The target was a DUF4145 domain-containing protein from Micromonosporaceae, possibly a single domain of it.

Target sequence: MEWDSLDEARTEVAASQSAELDKPKIDRGFDDLLPLTESHPTAAVMLAAQRVEAALAKALKANDIAPLRFAFVDMIRAAGRHGLIDNPTERVLHNLRVLRNEVAHSHEAELAGVTPARATDYVATAASMVDVLTSLAVRPTLPFPRQDAVDTEKGADSTN

Starting minibinder: DDPDELFSEFLRYFVEFLERAKEASPEEKEKLRKEFYEFLREYGKDFPPKFVEEQKEVLEALLA

Computed backbone of the complex, before any changes:
């Protein structure tokens, strides 16, 4: 199940970037989703994913990065390609995306796999990602090496 | 056609409905409910019924 993949990716990000992922901390922007993790865990996952998506779009816009489309997968790829996020963060975002899609398109059995505990972990992971992406939107910078140097004319980029 | 694109489009509309529901007057709530059910009828066909029902319950809690 993709829930185990999310746990592994979240641990990898905590080891590499930072900070306080050992105990999920739901900030003010996600307080309204916490009750949903108990009563409507699928909806909590959906809404958390949307907030990550919106934050990612804002971060891309602030850094003048145009994805192929503003679909979640294309935004993640553009962010990785242009050095906005590192590989561990990209993996977390893809796991959040895949889980959201599975929740949205799965038959009843997969919906039963969305427990309150799993929805809570999803929401906490999403909140951590939104924090990262929001800081990138407020302080535009490309902190990681670009993975896609579109270049037939390499000199355009190398003048200094 | 792309599952990610379909889902992103659904989410954009769904979030707009939720934001309108938070600020809706009583008169606006009835109009909003009708628009939301039409939205679910159109987009809900691509999703399992249980998923659609859960989203409906979330919006109804805000309109209550």
């Amino acid at each position: 199940m993709e829930w185990d993949s999310l746990d592994e990716a979240r641990t990898e990000v905590a080891a590499s970037q930072s900070a306080e992922l050992d105990k999920p901390k739901i900030d003010r922007g996600f307080d309204d989703l916490l009750p949903l993790t108990e009563s409507h865990p699928t909806a909590a996952v959906m809404l958390a994913a949307q907030r990550v998506e919106a934050a990612l779009a804002k971060a891309l816009k602030a850094n003048d990065i145009a994805p192929l489309r503003f679909a979640f997968v294309d935004m993640i790829r553009a962010a990785g390609r242009h050095g906005l996020i590192d590989n561990p963060t990209e993996r977390v975002l893809h796991n959040l995306r895949v889980l959201r899609n599975e929740v949205a398109h799965s038959h009843e059995a997969e919906l039963a796999g969305v427990t309150p505990a799993r929805a809570t972990d999803y929401v906490a992971t999403a909140a951590s990602m939104v924090d990262v992406l929001t800081s990138l939107a407020v302080r535009p910078t490309l902190p990681f090496p670009r993975q896609d140097a579109v270049d037939t004319e390499k000199g355009a980029d190398s003048t200094n | 056609d792309d599952p990610d694109e379909l889902f992103s489009e659904f989410l954009r509309y769904f979030v707009e409905f939720l934001e309108r529901a938070k600020e809706a007057s009583p008169e606006e709530k009835e109009k909003l409910r009708k628009e939301f059910y039409e939205f679910l009828r159109e987009y809900g066909k691509d999703f399992p019924p249980k998923f659609v029902e859960e989203q409906k319950e979330v919006l109804e809690a805000l309109l209550a």

All structures and outcomes here came from computational prediction, not from experiment.

The first trial, D4E/F51L, ranked level with the starting design, which could not be placed reliably on the target. The variant could: its Glu4, in helix 1, formed salt bridges with target Arg97 and Arg100, while its Leu51, in helix 3, lay against target Met46, Val103 and Ala104. These plausible contacts brought no advantage, so the starting design remained the parent sequence, the one on which further edits were made.

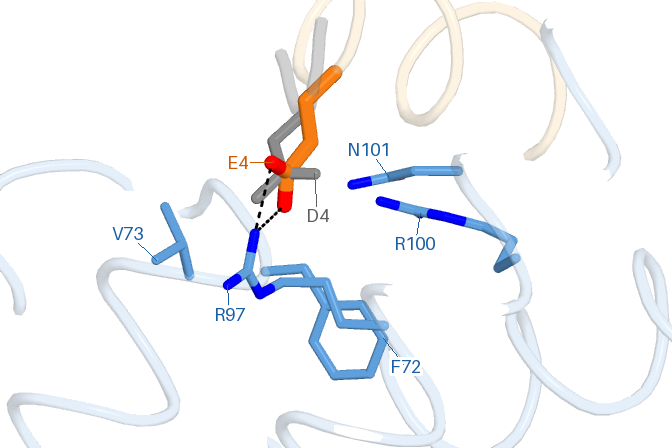
D4E near target Arg97, Arg100 and Asn101, with the old side chain gray, the new one orange and target residues blue. The close-ups each come from a single predicted structure, whose polar contacts are dashed; a bond that most other predictions lack is treated as absent in the text.

S8A was predicted to weaken binding. It removed a hydroxyl from binder helix 1, but neither version had a dependable placement that could explain the loss.

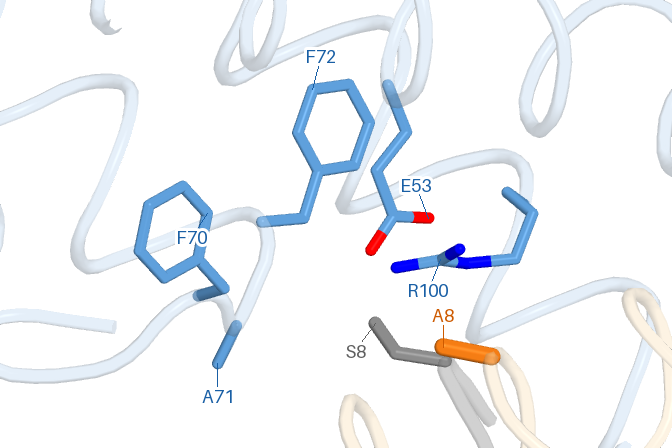
S8A near target Glu53, Phe72 and Arg100.

F7W/D46P/K50V ranked lower. Its position on the target was also uncertain, and the effects of the larger ring, the loop proline and the lost charges could not be separated.

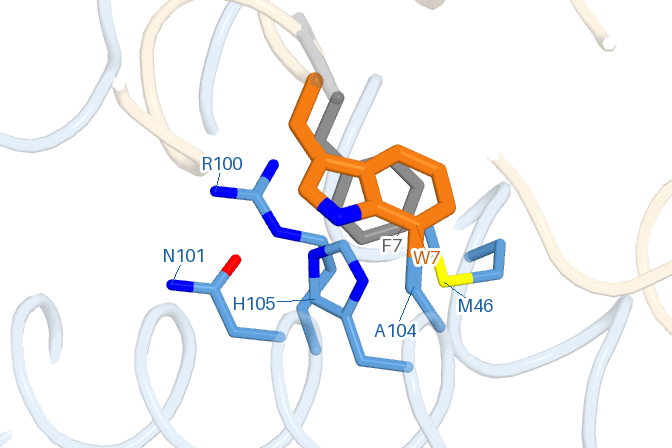
F7W near target Met46, Arg100 and Ala104.

P48V made no appreciable difference in silico. The new valine in the binder's loop touched target Ser106, but the edit was not kept.

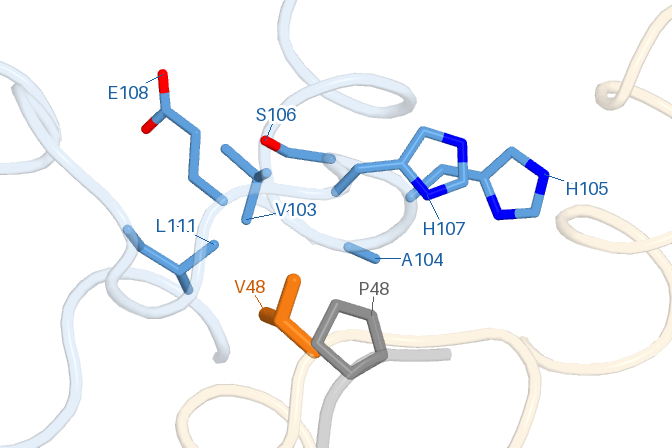
P48V near target His105, Ser106 and Glu108.

F7L produced a large predicted gain. The previously unplaced binder now settled with its Leu7 against target Met46, Arg100, Asn101 and Ala104. Leucine is hydrophobic but smaller than phenylalanine, and probably fitted better among the methionine, the alanine and the aliphatic stem of the arginine. This variant became the parent sequence.

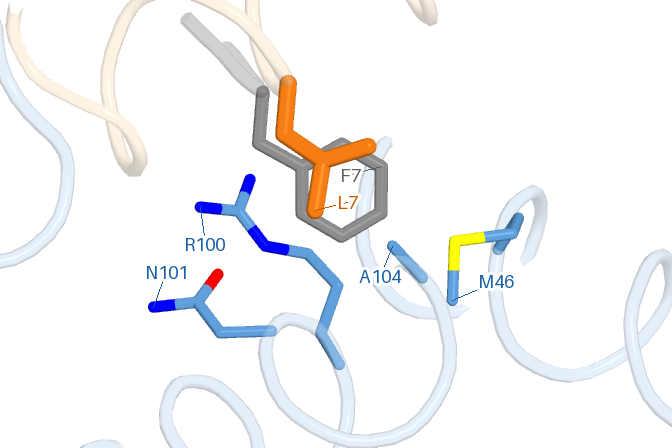
F7L among target Met46, Arg100, Asn101 and Ala104.

For L7M/R12K/K50M, the predicted effect was strongly negative. Binder Met7 kept leucine's neighbors except target Asn101, and position 12 gave up only marginal contacts. Replacing binder Lys50 removed a salt bridge to target Glu108 and contact with target Leu111. The lost charge pair may have mattered, but no edit was tested alone.

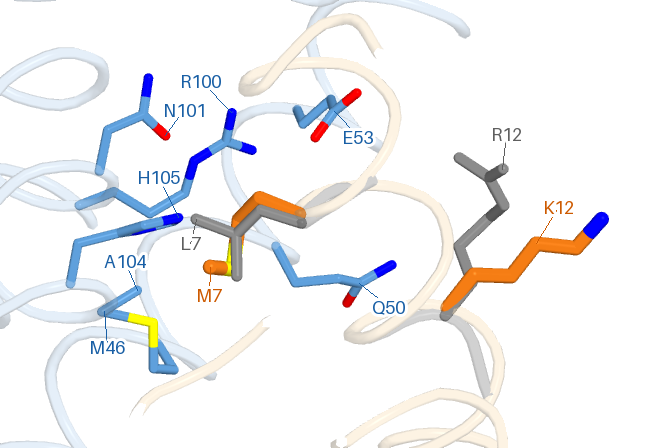
L7M/R12K near target Met46, Gln50, Glu53 and Asn101.

L7W ranked far below the parent sequence. Where leucine had nestled against the target, tryptophan left the binder without a reliable placement. Together with F7L, this suggested that the site accommodated aromatic rings poorly.

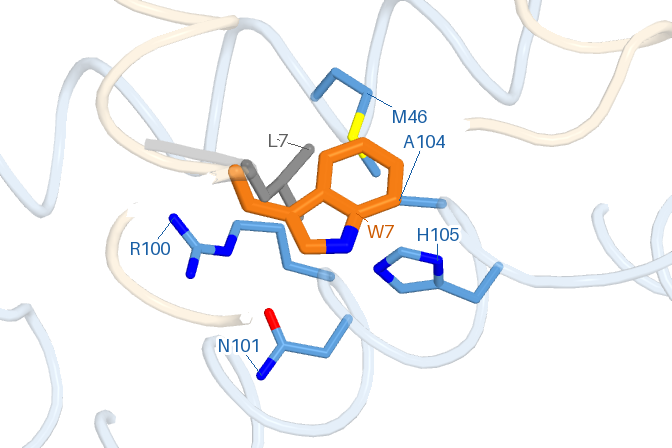
L7W, laid onto the earlier design's pose, near target Met46, Arg100 and Ala104.

F47D was predicted to weaken binding greatly. Phe47 in the binder's loop had rested on target His105, whereas aspartate found no lasting partner, and binder Pro48 lost that histidine too. A short, charged side chain apparently could not replace the ring's packing surface.

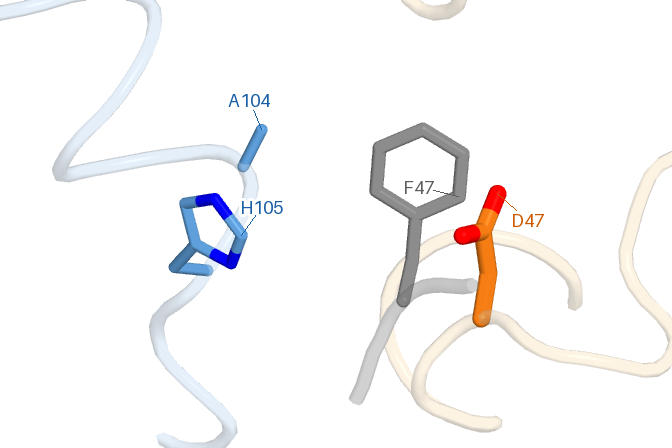
F47D beside target Ala104 and His105.

V15S/D46N/V58I underperformed in silico. Binder Ser15 still met target Gln50, binder Asn46 still only grazed target His105, and binder Ile58 added target Ala43 to its neighbors. However, binder Glu54 lost a hydrogen bond to target Thr42, and nearby contacts also disappeared. The bulkier isoleucine may have displaced helix 3, although the other edits could have contributed.

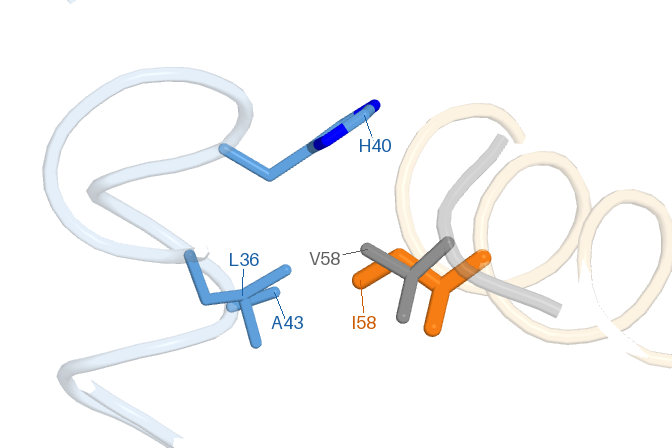
V58I near target Leu36, His40 and Ala43.

D2R/F47Y/E57D outperformed the parent sequence in silico. Binder Tyr47 kept the ring contact with target His105 and also reached target Ala104. Binder Arg2 had no stable partner, and the shorter Asp57 stayed against target His40 without the earlier hydrogen bond. Broader loop packing was a plausible but unproven cause, and all three edits were carried forward.

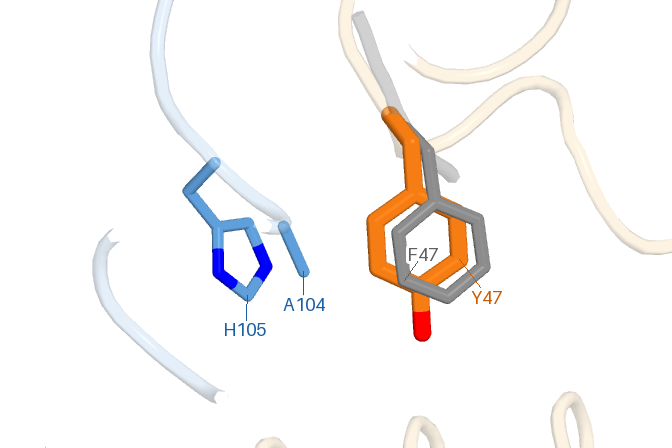
F47Y beside target Ala104 and His105.

F51M/Q55L was predicted to strengthen binding. The binder's flexible Met51 retained target Met46 and Ala104 and added Thr42. Binder Leu55 gave up glutamine's hydrogen bond to that threonine but extended its packing from target Ala43 to Leu47. Aliphatic side chains seemed to suit this largely nonpolar patch, and the pair entered the parent sequence together.

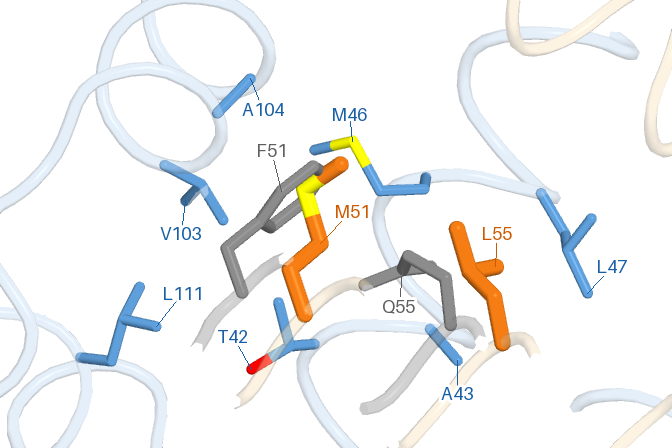
F51M/Q55L near target Thr42, Ala43, Met46, Leu47 and Ala104.

E5Q/L7F/F14L gave a predicted loss. Neutral Gln5 dropped the binder's salt bridge to target Arg69, and binder Leu14 scarcely reached target Leu47, where phenylalanine had packed. Binder Phe7 added contact with target Met46, but it reversed an earlier favorable edit, so any of the three changes could have hurt.

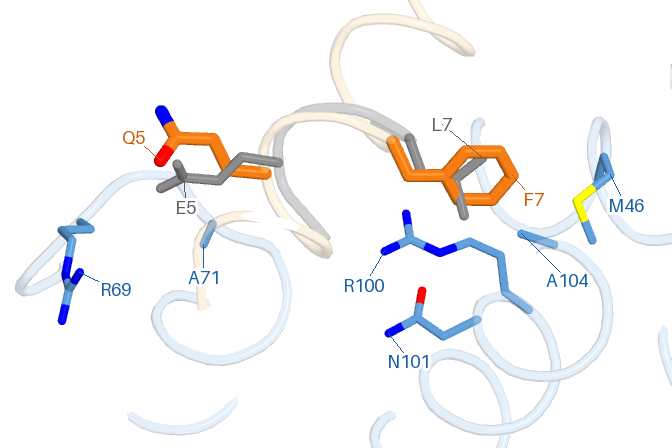
E5Q/L7F near target Met46, Arg69, Ala71 and Arg100.

F14Y left the ranking essentially unchanged and was not adopted. Either ring lay against target Leu47, so the added hydroxyl appeared tolerated without being useful.

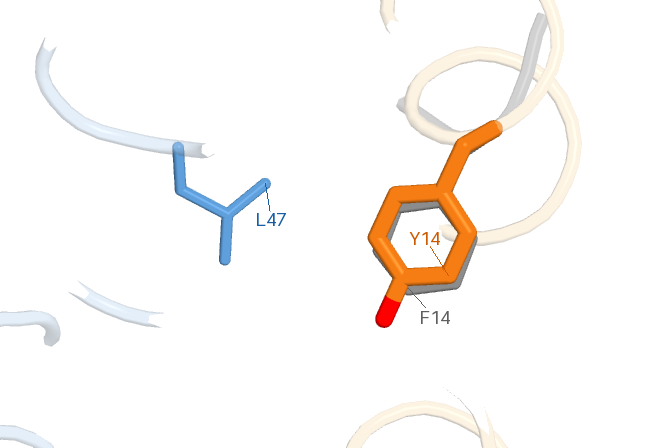
F14Y beside target Leu47.

With L11Y/M51L came a large predicted loss. Binder Tyr11 kept target Met46 and Gln50 as neighbors, but binder Leu51 no longer reached target Ala104. The binder's Leu18 and Leu55 also came away from target Leu47. Added bulk at position 11, shorter reach at 51, or both may have disturbed the hydrophobic fit.

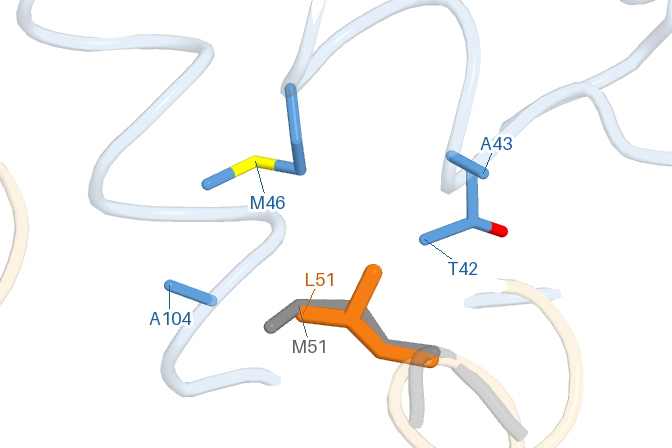
M51L near target Thr42, Met46 and Ala104.

L7W/M51Y ranked much lower. Binder Trp7 touched target Met46 in place of Arg100, and binder Ser8 lost its hydrogen bond to that arginine. Binder Tyr51 lacked methionine's contact with target Ala104. Because L7W alone had been very damaging in an earlier parent sequence, the tyrosine's share remained unclear.

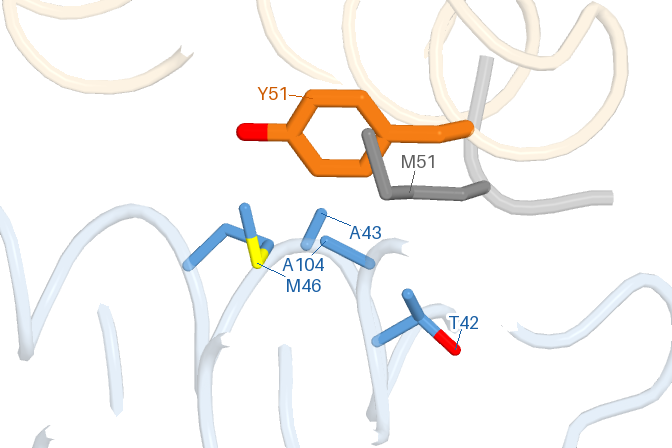
M51Y near target Thr42, Met46 and Ala104.

The predicted effect of D57T was neutral, and the parent sequence stayed. Threonine still leaned on target His40 without aspartate's hydrogen bond, suggesting that this bond was dispensable.

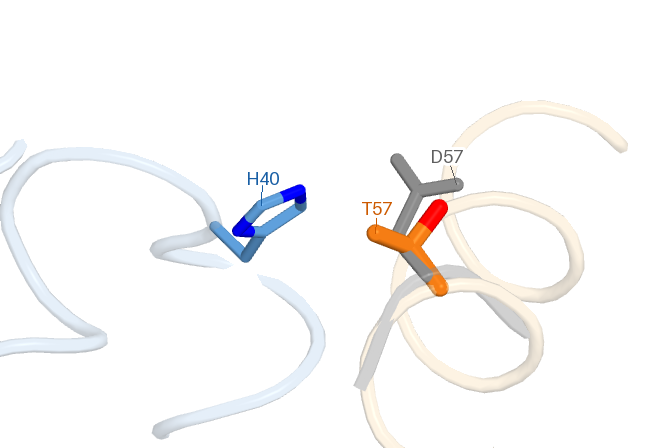
D57T beside target His40.

D57E/L62V ranked about even with the parent sequence and was set aside. Binder Glu57 preserved both packing and hydrogen bonding with target His40, while neither residue at position 62 engaged the target consistently.

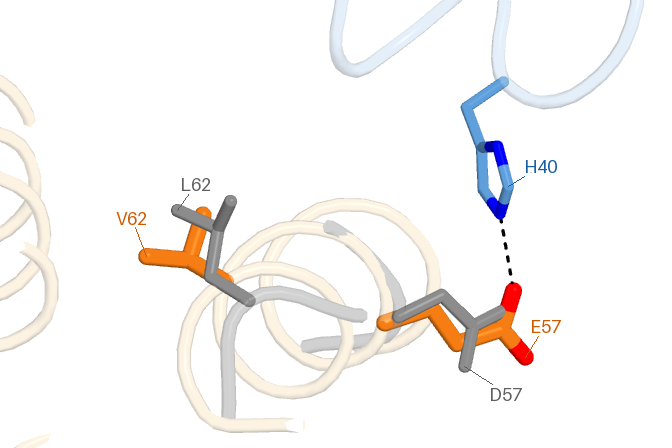
D57E/L62V with target His40.

L11A/Y47F was predicted to weaken binding. The binder's small Ala11 kept target Gln50 but lost Met46, and its Phe47 only brushed target Ala104, where tyrosine had packed. Both edits trimmed interface side chains, so either could have been responsible.

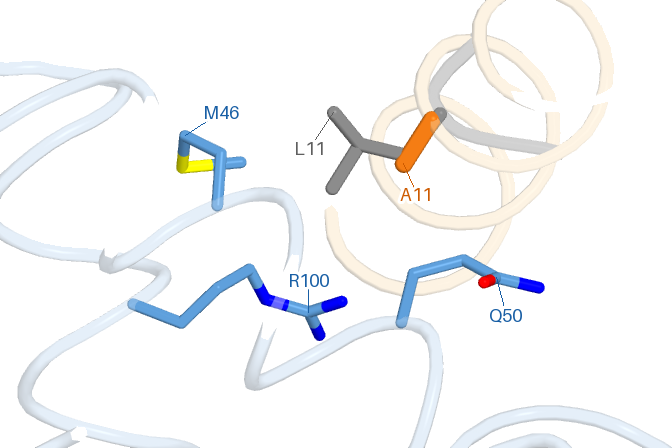
L11A near target Met46, Gln50 and Arg100.

P3T/L7Q/R12L underperformed in silico. Binder Thr3 made fuller contact with target His105 than proline had, and position 12 stayed peripheral. Binder Gln7 kept target Ala104 but exchanged Arg100 for Asn101. A polar amide may have been a poor substitute for leucine, though the trial did not isolate it.

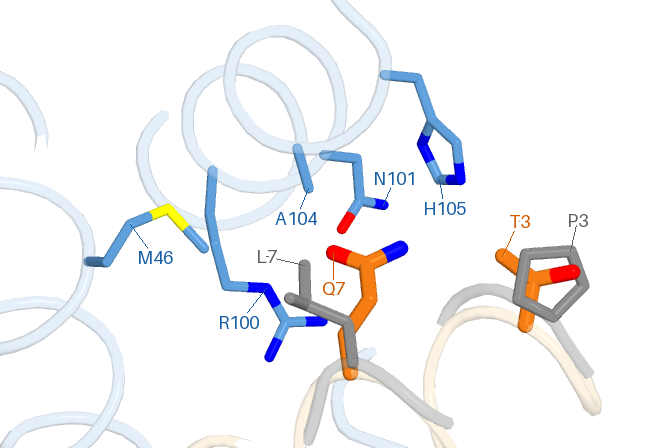
P3T/L7Q near target Arg100, Asn101, Ala104 and His105.

The best design overall emerged from the F51M/Q55L trial. It carried D2R/F7L/F47Y/F51M/Q55L/E57D, ranked far above the start and had a confidently predicted interface.

Final sequence: DRPDELLSEFLRYFVEFLERAKEASPEEKEKLRKEFYEFLREYGKDYPPKMVEELKDVLEALLA

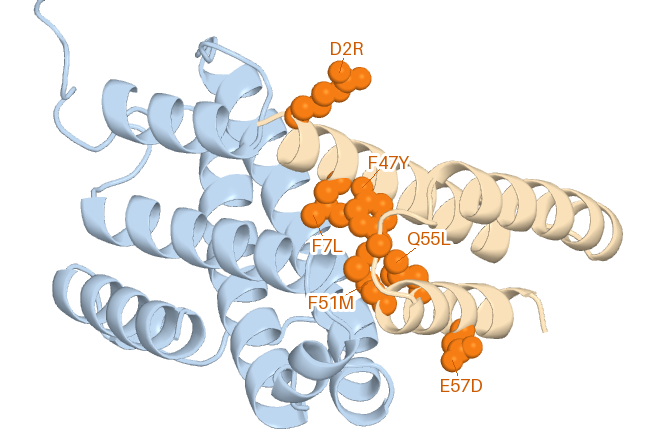
The final complex, with the target pale blue, the binder pale orange and side chains that differ from the start as orange spheres.

The predictions favored a hydrophobic center with carefully sized side chains. The clearest preference was binder Leu7, against target Arg100 and Ala104. In the binder's loop, position 47 favored an aromatic ring near target Ala104 and His105. With support only from combined edits, the predictions also favored binder Leu11 and Met51 against target Met46, and binder Leu55 and an aromatic residue at 14 against target Leu47.

Polar contacts surrounded this center in the final model, though their individual worth was less certain. Binder Asp4 paired with target Arg97 and Arg100, and binder Glu5 with target Arg69. Hydrogen bonds joined binder Ser8 to target Glu53 and Arg100, and binder Glu54 to target Thr42 and the backbone of Ala43, while binder Lys50 lay by target Glu108 and Leu111. Binder position 57 tolerated aspartate, glutamate or threonine. The predictions argued most clearly against aromatic bulk at binder position 7 and aspartate at 47, and more tentatively against resizing Leu11, replacing Met51, or removing the Ser8 hydroxyl or the charges at 5 and 50.